# Designing an antibody Fv against DNA polymerase III subunit delta

An arginine sits on a helix of DNA polymerase III subunit delta, offering a binder both a charged tip and a long stem to lie against. Around it are more arginines and patches of nonpolar surface.

Target sequence: MLDVMTLIRNLRRPSLLARAARFGADDYRRETMLPRLLKTEKLPRPAAAVMALLDLEAAVEDQRRAQTGDYSPARHVELLIAITGEARMLSASALRAV

Starting Fv: VH: QVQLQQSGPRLVRPSQTLSLTCAISGDSVSSSSAGWSWIRQSPSRGLEWLGRTFPFSSLLNEYAVSVKSRITVNPDTSRNQFTLQLNSVTPEDTALYYCARGDEDSEDDGFDYWGQGTLVTVSS VL: QSALTQPASVSGSPGQSITISCTGTSSDVGGSNDVTWYQQHPDKAPKVLLYYVNKRASGVSSRFSGSKSGNTASLTISGLQAEDQADYHCSSSDLLSPVVFGGGTKLTVL

Folding the sequences together gives this model.
């Protein structure tokens, strides 16, 4: 739990991407997004979802830094939206457990 | 190089709308590389970020939770400026208001250019 | 959003080293390396000194250095000079949250 949140908080991305992700997360729906992004029929728990999303996001970030023609800004933002949305669910669960 | 020049009233009555303007030279308010912010400073709360423009659409502007229900930031491309509107002000909104520029392409969120500041007093 | 905690004031003599603290929680300073320090002289706007905990902005003297441990970030000014007398502010941000500032620290050079 804490390690996952620390990983998310220390992602270094351009401000525009981070702000787009925070905006998009307001409308995030895991039921529609995660099957497409993770290519899975079962929805994982938020912590597991974040870990899988971080792996995918790392690969897209490598494409951005390498400036390859395969880089998709739209896919990058979608992954960051899902990471942000799942992180919000993790934070809400921690508060209720008190 | 980049310069931000502020203007607006220094006295506003409670319940009214605070309106400030920030004129930009040396850059464009519509630049996709820049985010334009309002930040205020008071003795009791120090510096407080209020809001930041989003390149491409003001509907996607980001606002601090504390003022989100009362604030609007509007870019004006024709005059190369942006404005702050803060509705329903109270004496707790008395502060020195700054406009500032951030680099949207940078991985840090520092504000690299600031206006001169406008002291706004909210009082009967 | 919660303000980060800084001492209200610190003082030092010319030539000494001083440290200004900026304490948050595991949800901000403790969990994020996006920590920025600003210097503000009287009647002037703040200016960036350090970003990302310890990276000096262009033109900033190597007398200014930064570090972070646990939930506390620190600005250290070595070889204190009269011109260092100013207000100092910290801020933190991350992917999940926009920037939040500390309350500010007034540095007096004796």
């Amino acid at each position: 739990m804490l390690d996952v949140m620390t990983l998310i908080r220390n992602l270094r991305r351009p401000s525009l991407l981070a702000r787009a992700a925070r905006f998009g997360a307001d409308d995030y729906r895991r039921e529609t997004m995660l099957p497409r992004l993770l290519k899975t029929e079962k929805l994982p728990r938020p912590a597991a979802a974040v870990m899988a999303l971080l792996d995918l996001e790392a690969a897209v970030e490598d494409q951005r830094r390498a400036q390859t023609g395969d880089y998709s800004p739209a896919r990058h933002v979608e992954l960051l939206i899902a990471i942000t949305g799942e992180a919000r669910m993790l934070s809400a669960s921690a508060l209720r457990a008190v | 190089q980049v310069q931000l020049q502020q203007s607006g009233p220094r006295l506003v009555r409670p319940s009214q709308t605070l309106s400030l303007t920030c004129a930009i030279s040396g850059d464009s308010v519509s630049s996709s590389s820049a985010g334009w912010s309002w930040i205020r400073q008071s003795p009791s709360r120090g510096l407080e970020w209020l809001g930041r423009t989003f390149p491409f659409s003001s509907l996607l502007n980001e606002y601090a939770v504390s003022v989100k229900s009362r604030i609007t930031v509007n870019p004006d491309t024709s005059r190369n400026q942006f404005t702050l509107q803060l509705n329903s002000v109270t004496p707790e909104d008395t502060a020195l208001y700054y406009c500032a520029r951030g680099d949207e392409d940078s991985e840090d969120d520092g504000f690299d250019y600031w206006g001169q500041g406008t002291l706004v007093t909210v009082s009967s | 959003q919660s303000a980060l905690t800084q001492p209200a004031s610190v003082s030092g003599s010319p030539g000494q080293s001083i440290t200004i603290s900026c304490t948050g929680t595991s949800s901000d300073v403790g969990g994020s390396n996006d920590v920025t320090w600003y210097q503000q002289h009287p009647d002037k706007a703040p200016k960036v000194l350090l970003y990302y905990v310890n990276k000096r902005a262009s033109g900033v003297s190597s007398r200014f250095s930064g570090s972070k441990s646990g939930n506390t970030a620190s600005l250290t000014i070595s070889g204190l000079q009269a011109e260092d007398q100013a207000d100092y502010h910290c801020s933190s941000s991350d992917l999940l949250s926009p920037v939040v500032f500390g309350g500010g620290t007034k540095l007096t050079v004796l």

That arginine is target R19. Binder residues are prefixed VH or VL, and numbering is sequential along each chain. Every structure and outcome here reflects a prediction model's view of the interface, and none is a laboratory measurement. Each mutant is built on the current lead, initially the starting Fv, and compared with it. Only improvements are carried forward.

## VL N33H and VL Y52K

Should the binder carry VL N33H and VL Y52K, its predicted affinity falls sharply. In the current lead, VL N33 in CDR-L1 hydrogen-bonds to target N10, and VL Y52 in CDR-L2 rests against target R12. The mutant cannot be placed reliably. Lysine may repel the arginine, but the two effects are not separable.

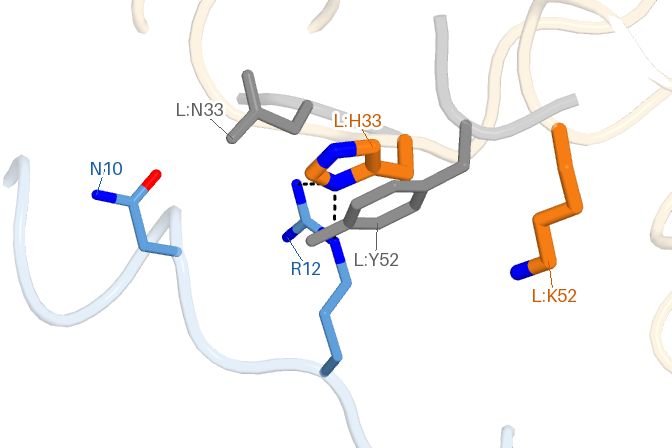
VL N33H and VL Y52K, with old side chains gray, new ones orange, and target N10 and R12 blue. Here and below, any dashes link polar atoms that lie close in one sampled model; the text goes by what most predictions agree on, which may be fewer bonds.

## VH E107D

VH E107D is predicted to be highly detrimental to binding. This CDR-H3 glutamate lies along target R12, R13 and P14, forming salt bridges with R12 and R64. Aspartate keeps the charge, yet no dependable pose emerges, suggesting that glutamate's extra reach matters.

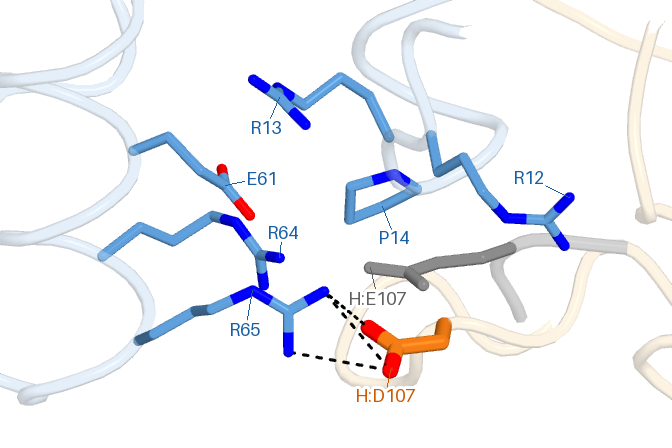
VH E107D with target R12, R13, P14 and R64.

## VH F54R and VL L95H

Together, VH F54R and VL L95H greatly reduce modelled binding. VH F54 in CDR-H2 covers target L16, R19 and A20, while VL L95 in CDR-L3 nestles against target A18 and L80. The mutant's placement is uncertain. Both mutations put polar groups on largely nonpolar patches, and either could be responsible.

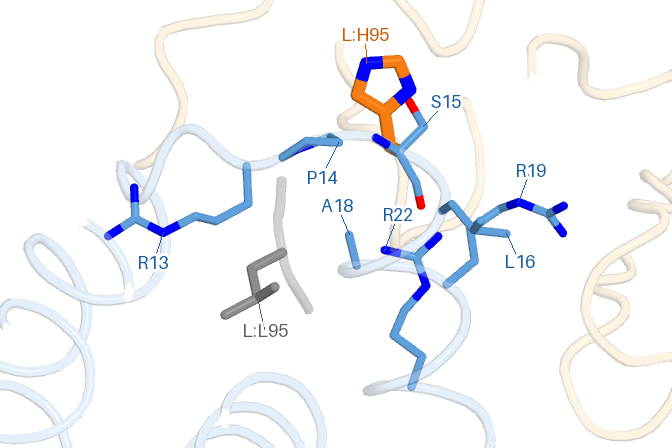
VL L95H, overlaid on the earlier pose, near target A18, R19 and R22.

## VH F56W and VL D94P

The mutant with VH F56W and VL D94P is expected to bind far less strongly than the current lead. VH F56 only grazes target L16, whereas VL D94 makes a salt bridge with target R9 and a backbone hydrogen bond to target R22. No convincing complex results. Proline removes the charge and may distort CDR-L3, though the bulkier tryptophan could also contribute.

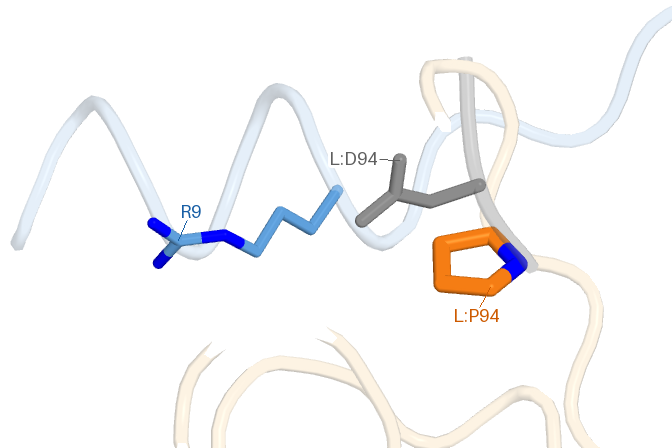
VL D94P beside target R9.

## VH S32Y

Should the binder carry VH S32Y, its predicted affinity holds about steady. The CDR-H1 serine skims target L16, and tyrosine finds no lasting contact. Interactions around target R19 rearrange without evident net benefit, so serine stays.

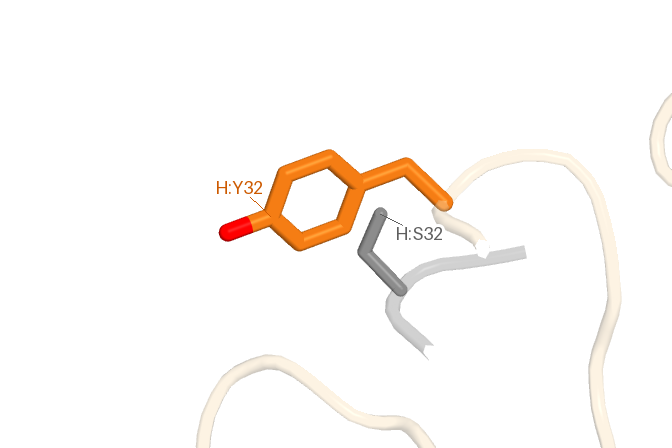
VH S32Y, with no target residue near enough to draw.

## VH P55Y and VL S97N

Applied together, VH P55Y and VL S97N are predicted to benefit binding. The tyrosine touches target L16 less than proline does, and VL N97, like the serine, only brushes target R22. However, neighboring VH F56 now settles against target L16 and A20, although some polar contacts elsewhere disappear. Replacing proline may let CDR-H2 fit better, but neither mutation is tested alone. Both enter the current lead.

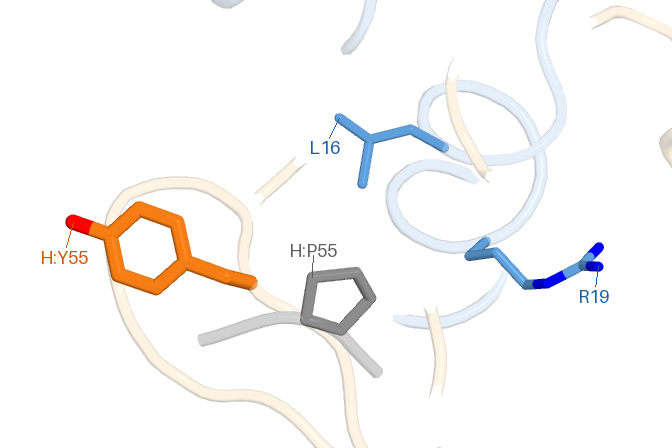
VH P55Y with target L16 and R19.

## VH F54Q

In this binder, VH F54Q severely reduces predicted binding. The ring spanning target L16, R19 and A20 is gone, and the mutant has no reliable pose. Flexible, polar glutamine is probably a poor substitute for that flat hydrophobic face.

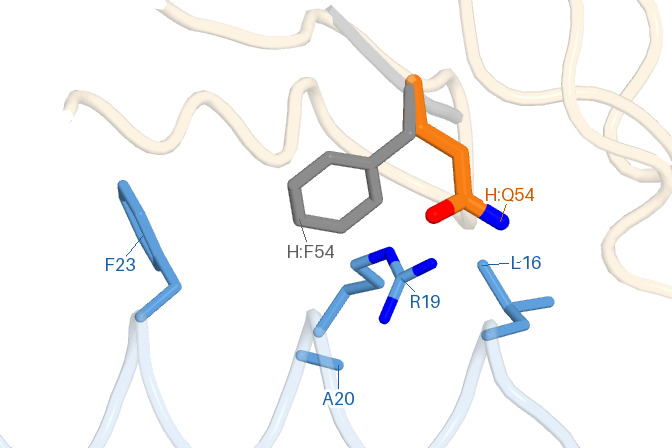
VH F54Q, overlaid on the earlier pose, with target L16, R19, A20 and F23.

## VH S106N and VL L96N

With VH S106N and VL L96N, the Fv is expected to bind much less strongly than the current lead. Beforehand, VH S106 hydrogen-bonds to target S15, and VL L96 fits against target I8, T84 and A87. The mutant docks differently, with VH N106 against target R12 and VL N96 just reaching target R19. Losing the leucine's hydrophobic anchorage is one plausible cause.

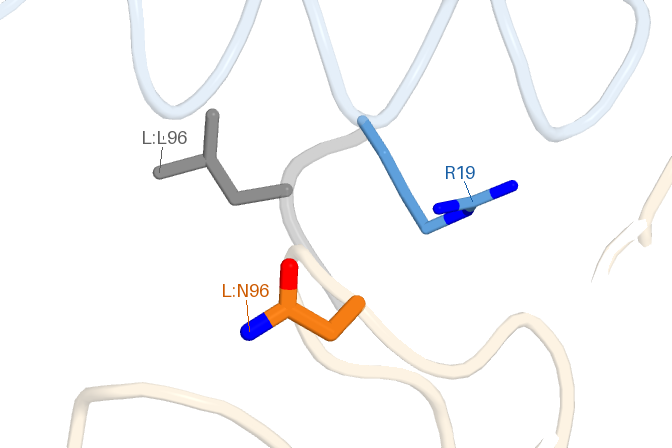
VL L96N near target R19, with the old binder overlaid on the new pose.

## VH D108S

Should the binder carry VH D108S, its computed affinity rises. This CDR-H3 position gives up a salt bridge with target R12 but keeps its backbone hydrogen bond to target S15. Nearby, VH E104 and VH D109 gain contacts with that serine while some backbone bonds are lost. A smaller, neutral residue may let this acidic loop settle more comfortably. The mutation joins the current lead.

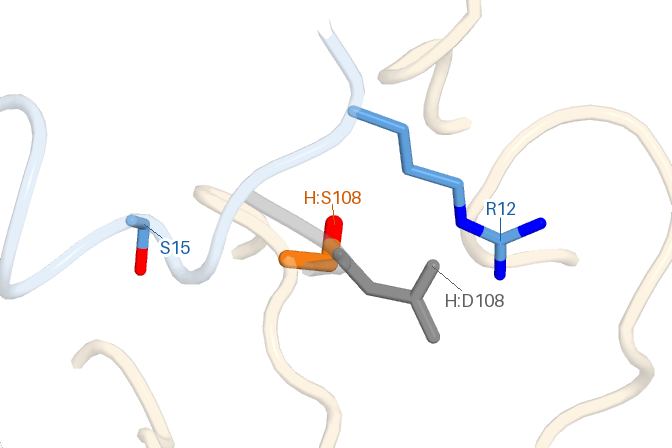
VH D108S with target R12 and S15.

## VL S27D and VL S32Y

VL S27D with VL S32Y is predicted to be roughly neutral for binding. In CDR-L1, VL D27 trades a backbone hydrogen bond to target R9 for a salt bridge, while VL Y32 remains peripheral, near target R9 and L11. Lost VH contacts with target A20 and S15 may offset any gain. Neither mutation is kept.

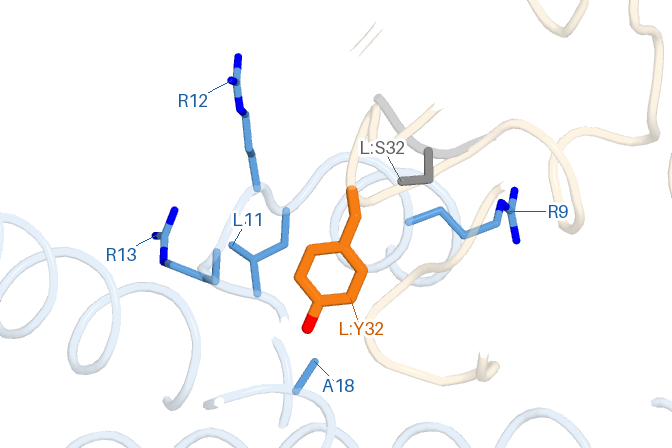
VL S32Y near target R9, L11 and R12.

## VH S108E and VL N97S

In this binder, VH S108E with VL N97S reduces modelled binding. VH E108 retains the backbone bond to target S15, and the restored VL S97 still only brushes target R22, so the direct contacts do not explain the decline. Returning an acid to VH 108 may be unfavorable, but the VL reversion could matter too.

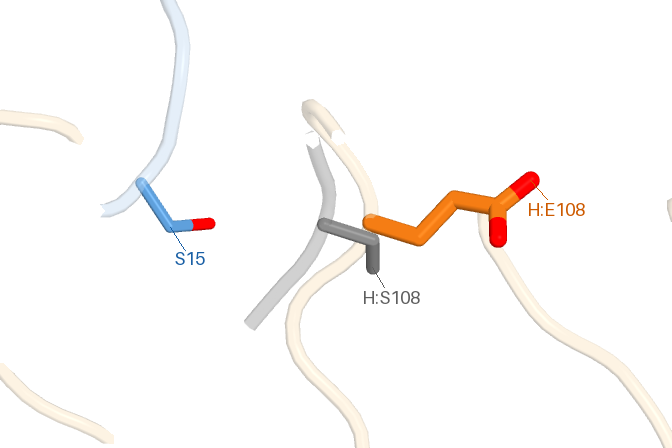
VH S108E beside target S15.

## VL S32Q and VL L95Q

The mutant with VL S32Q and VL L95Q is expected to bind far more weakly than the current lead. VL S32 scarcely meets target R9, whereas VL L95 sits against target A18 and L80. No trustworthy pose remains. Both polar replacements of this leucine accompany large losses, suggesting a hydrophobic preference, although each has a partner mutation.

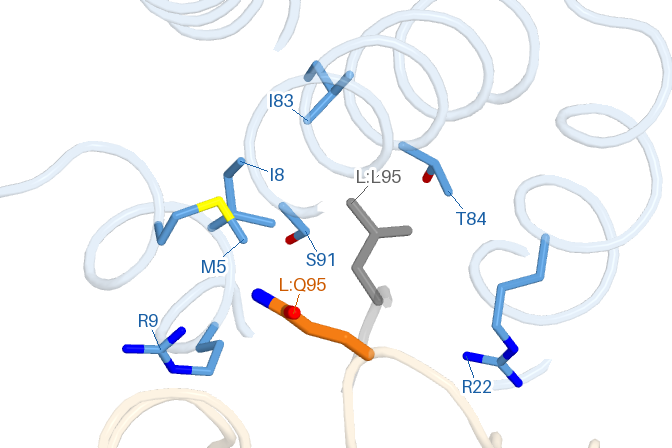
VL L95Q, overlaid on the earlier pose, with target I8, R9, R22 and T84.

## VL D94T

Should the binder carry VL D94T, its predicted affinity drops steeply. In the current lead, the aspartate makes a backbone hydrogen bond to target R22, which threonine preserves. Contacts elsewhere with target R9 and S15 disappear. The local contact leaves the drop unexplained; aspartate may support the loop's shape or complement the site's positive charge.

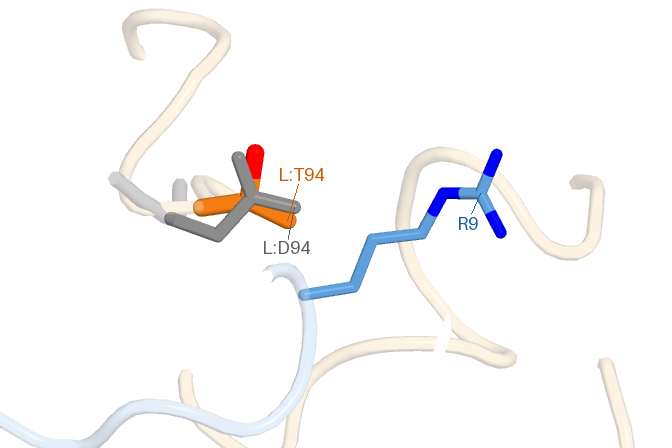
VL D94T beside target R9.

## VH S32L and VH E104D

Applied together, VH S32L and VH E104D are predicted to be about neutral for binding. VH L32, like serine, only skims target L16. VH D104 loses a hydrogen bond to target S15 but still contacts target L16 and pairs with target R19. A shorter acid seems adequate here, and the current lead is unchanged.

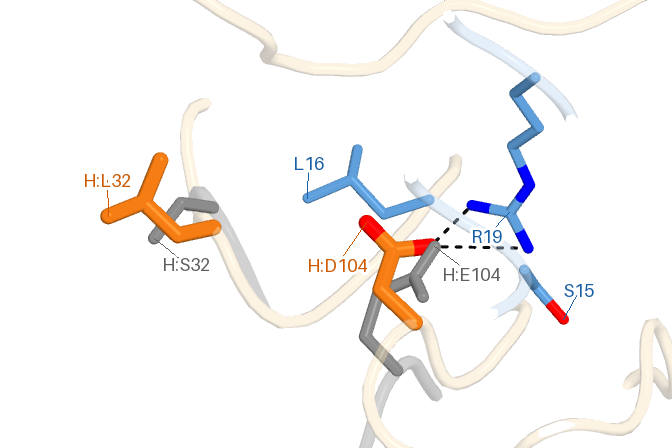
VH E104D and VH S32L with target S15, L16 and R19.

## VH F54N

VH F54N reduces computed binding. Where phenylalanine covers target L16, R19 and A20, asparagine merely grazes R19, and VH F56 also loses its hold on target A20 and V77. As with glutamine, a polar amide appears unable to replace the ring.

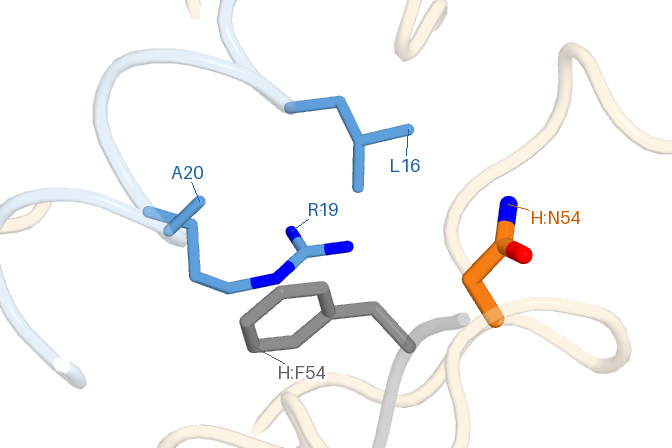
VH F54N with target L16, R19 and A20.

## VH D109N and VL Y52R

With VH D109N and VL Y52R, the Fv is expected to bind much more weakly than the current lead. VH N109 loses the aspartate's salt bridge with target R19, and VL R52 hardly touches target R12, where tyrosine lies snugly. Both mutations make the binder more positive, which probably suits this arginine-rich surface poorly.

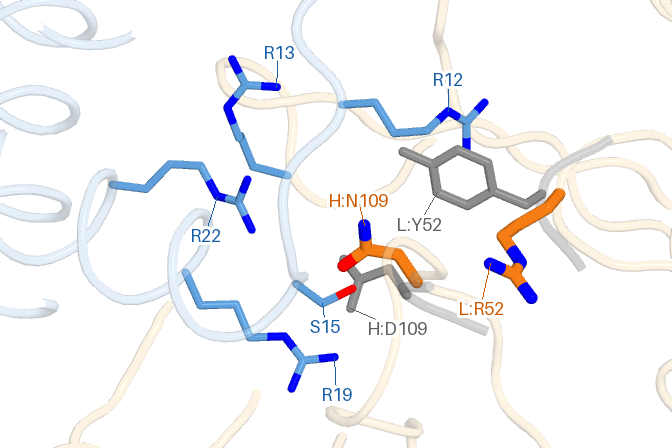
VH D109N and VL Y52R with target R12, S15 and R19.

## VH Y55F and VH E104W

Should the binder carry VH Y55F and VH E104W, its predicted affinity falls a long way. Either ring at VH 55 only brushes target L16. VH W104 still contacts that leucine but forfeits the hydrogen bond to target S15 and the salt bridge with target R19. Since aspartate appears tolerated here, the lost charge is a likely cause, though it is not isolated.

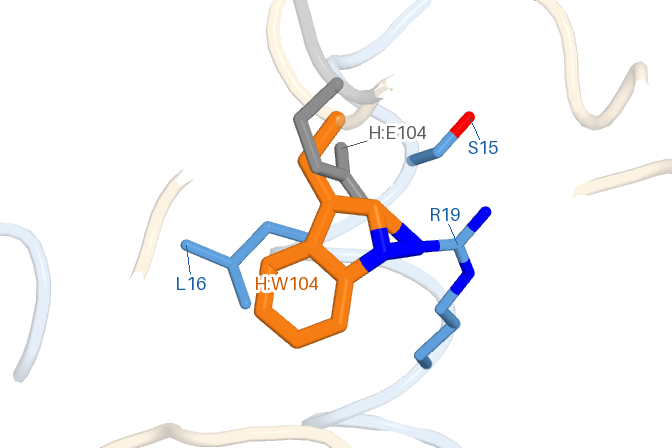
VH E104W with target S15, L16 and R19.

## The Fv with VH P55Y, VH D108S and VL S97N

The best design overall carries VH P55Y, VH D108S and VL S97N. It is predicted to bind far better than the starting Fv, and its interface is modelled with moderate confidence.

Final Fv: VH: QVQLQQSGPRLVRPSQTLSLTCAISGDSVSSSSAGWSWIRQSPSRGLEWLGRTFYFSSLLNEYAVSVKSRITVNPDTSRNQFTLQLNSVTPEDTALYYCARGDEDSESDGFDYWGQGTLVTVSS VL: QSALTQPASVSGSPGQSITISCTGTSSDVGGSNDVTWYQQHPDKAPKVLLYYVNKRASGVSSRFSGSKSGNTASLTISGLQAEDQADYHCSSSDLLNPVVFGGGTKLTVL

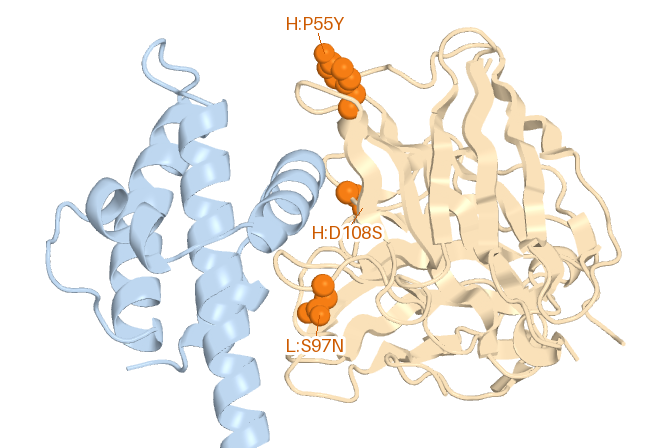
The whole final complex, with the target pale blue, the binder pale orange, and side chains that differ from the start as orange spheres.

## What this target wants from a binder

The predictions favor hydrophobic side chains against the helices. VH F54 over target L16, R19 and A20 has the clearest support, with VH F56 alongside. Paired mutations also point to keeping VL L95 against target A18 and L80, VL L96 against target I8, T84 and A87, and VL Y52 against target R12.

They also favor well-placed acids: glutamate at VH 107 to reach target R64, either acid at VH 104 and aspartate at VH 109 for target R19, and aspartate at VL 94. More acid is not always better, since serine outperforms aspartate at VH 108. VH Y55 and VL N97 are favored as a pair, while VH 32 seems tolerant of change.

The modelled results argue against polar replacements on the hydrophobic patches, new positive charges facing the target's arginines, and shortening VH E107.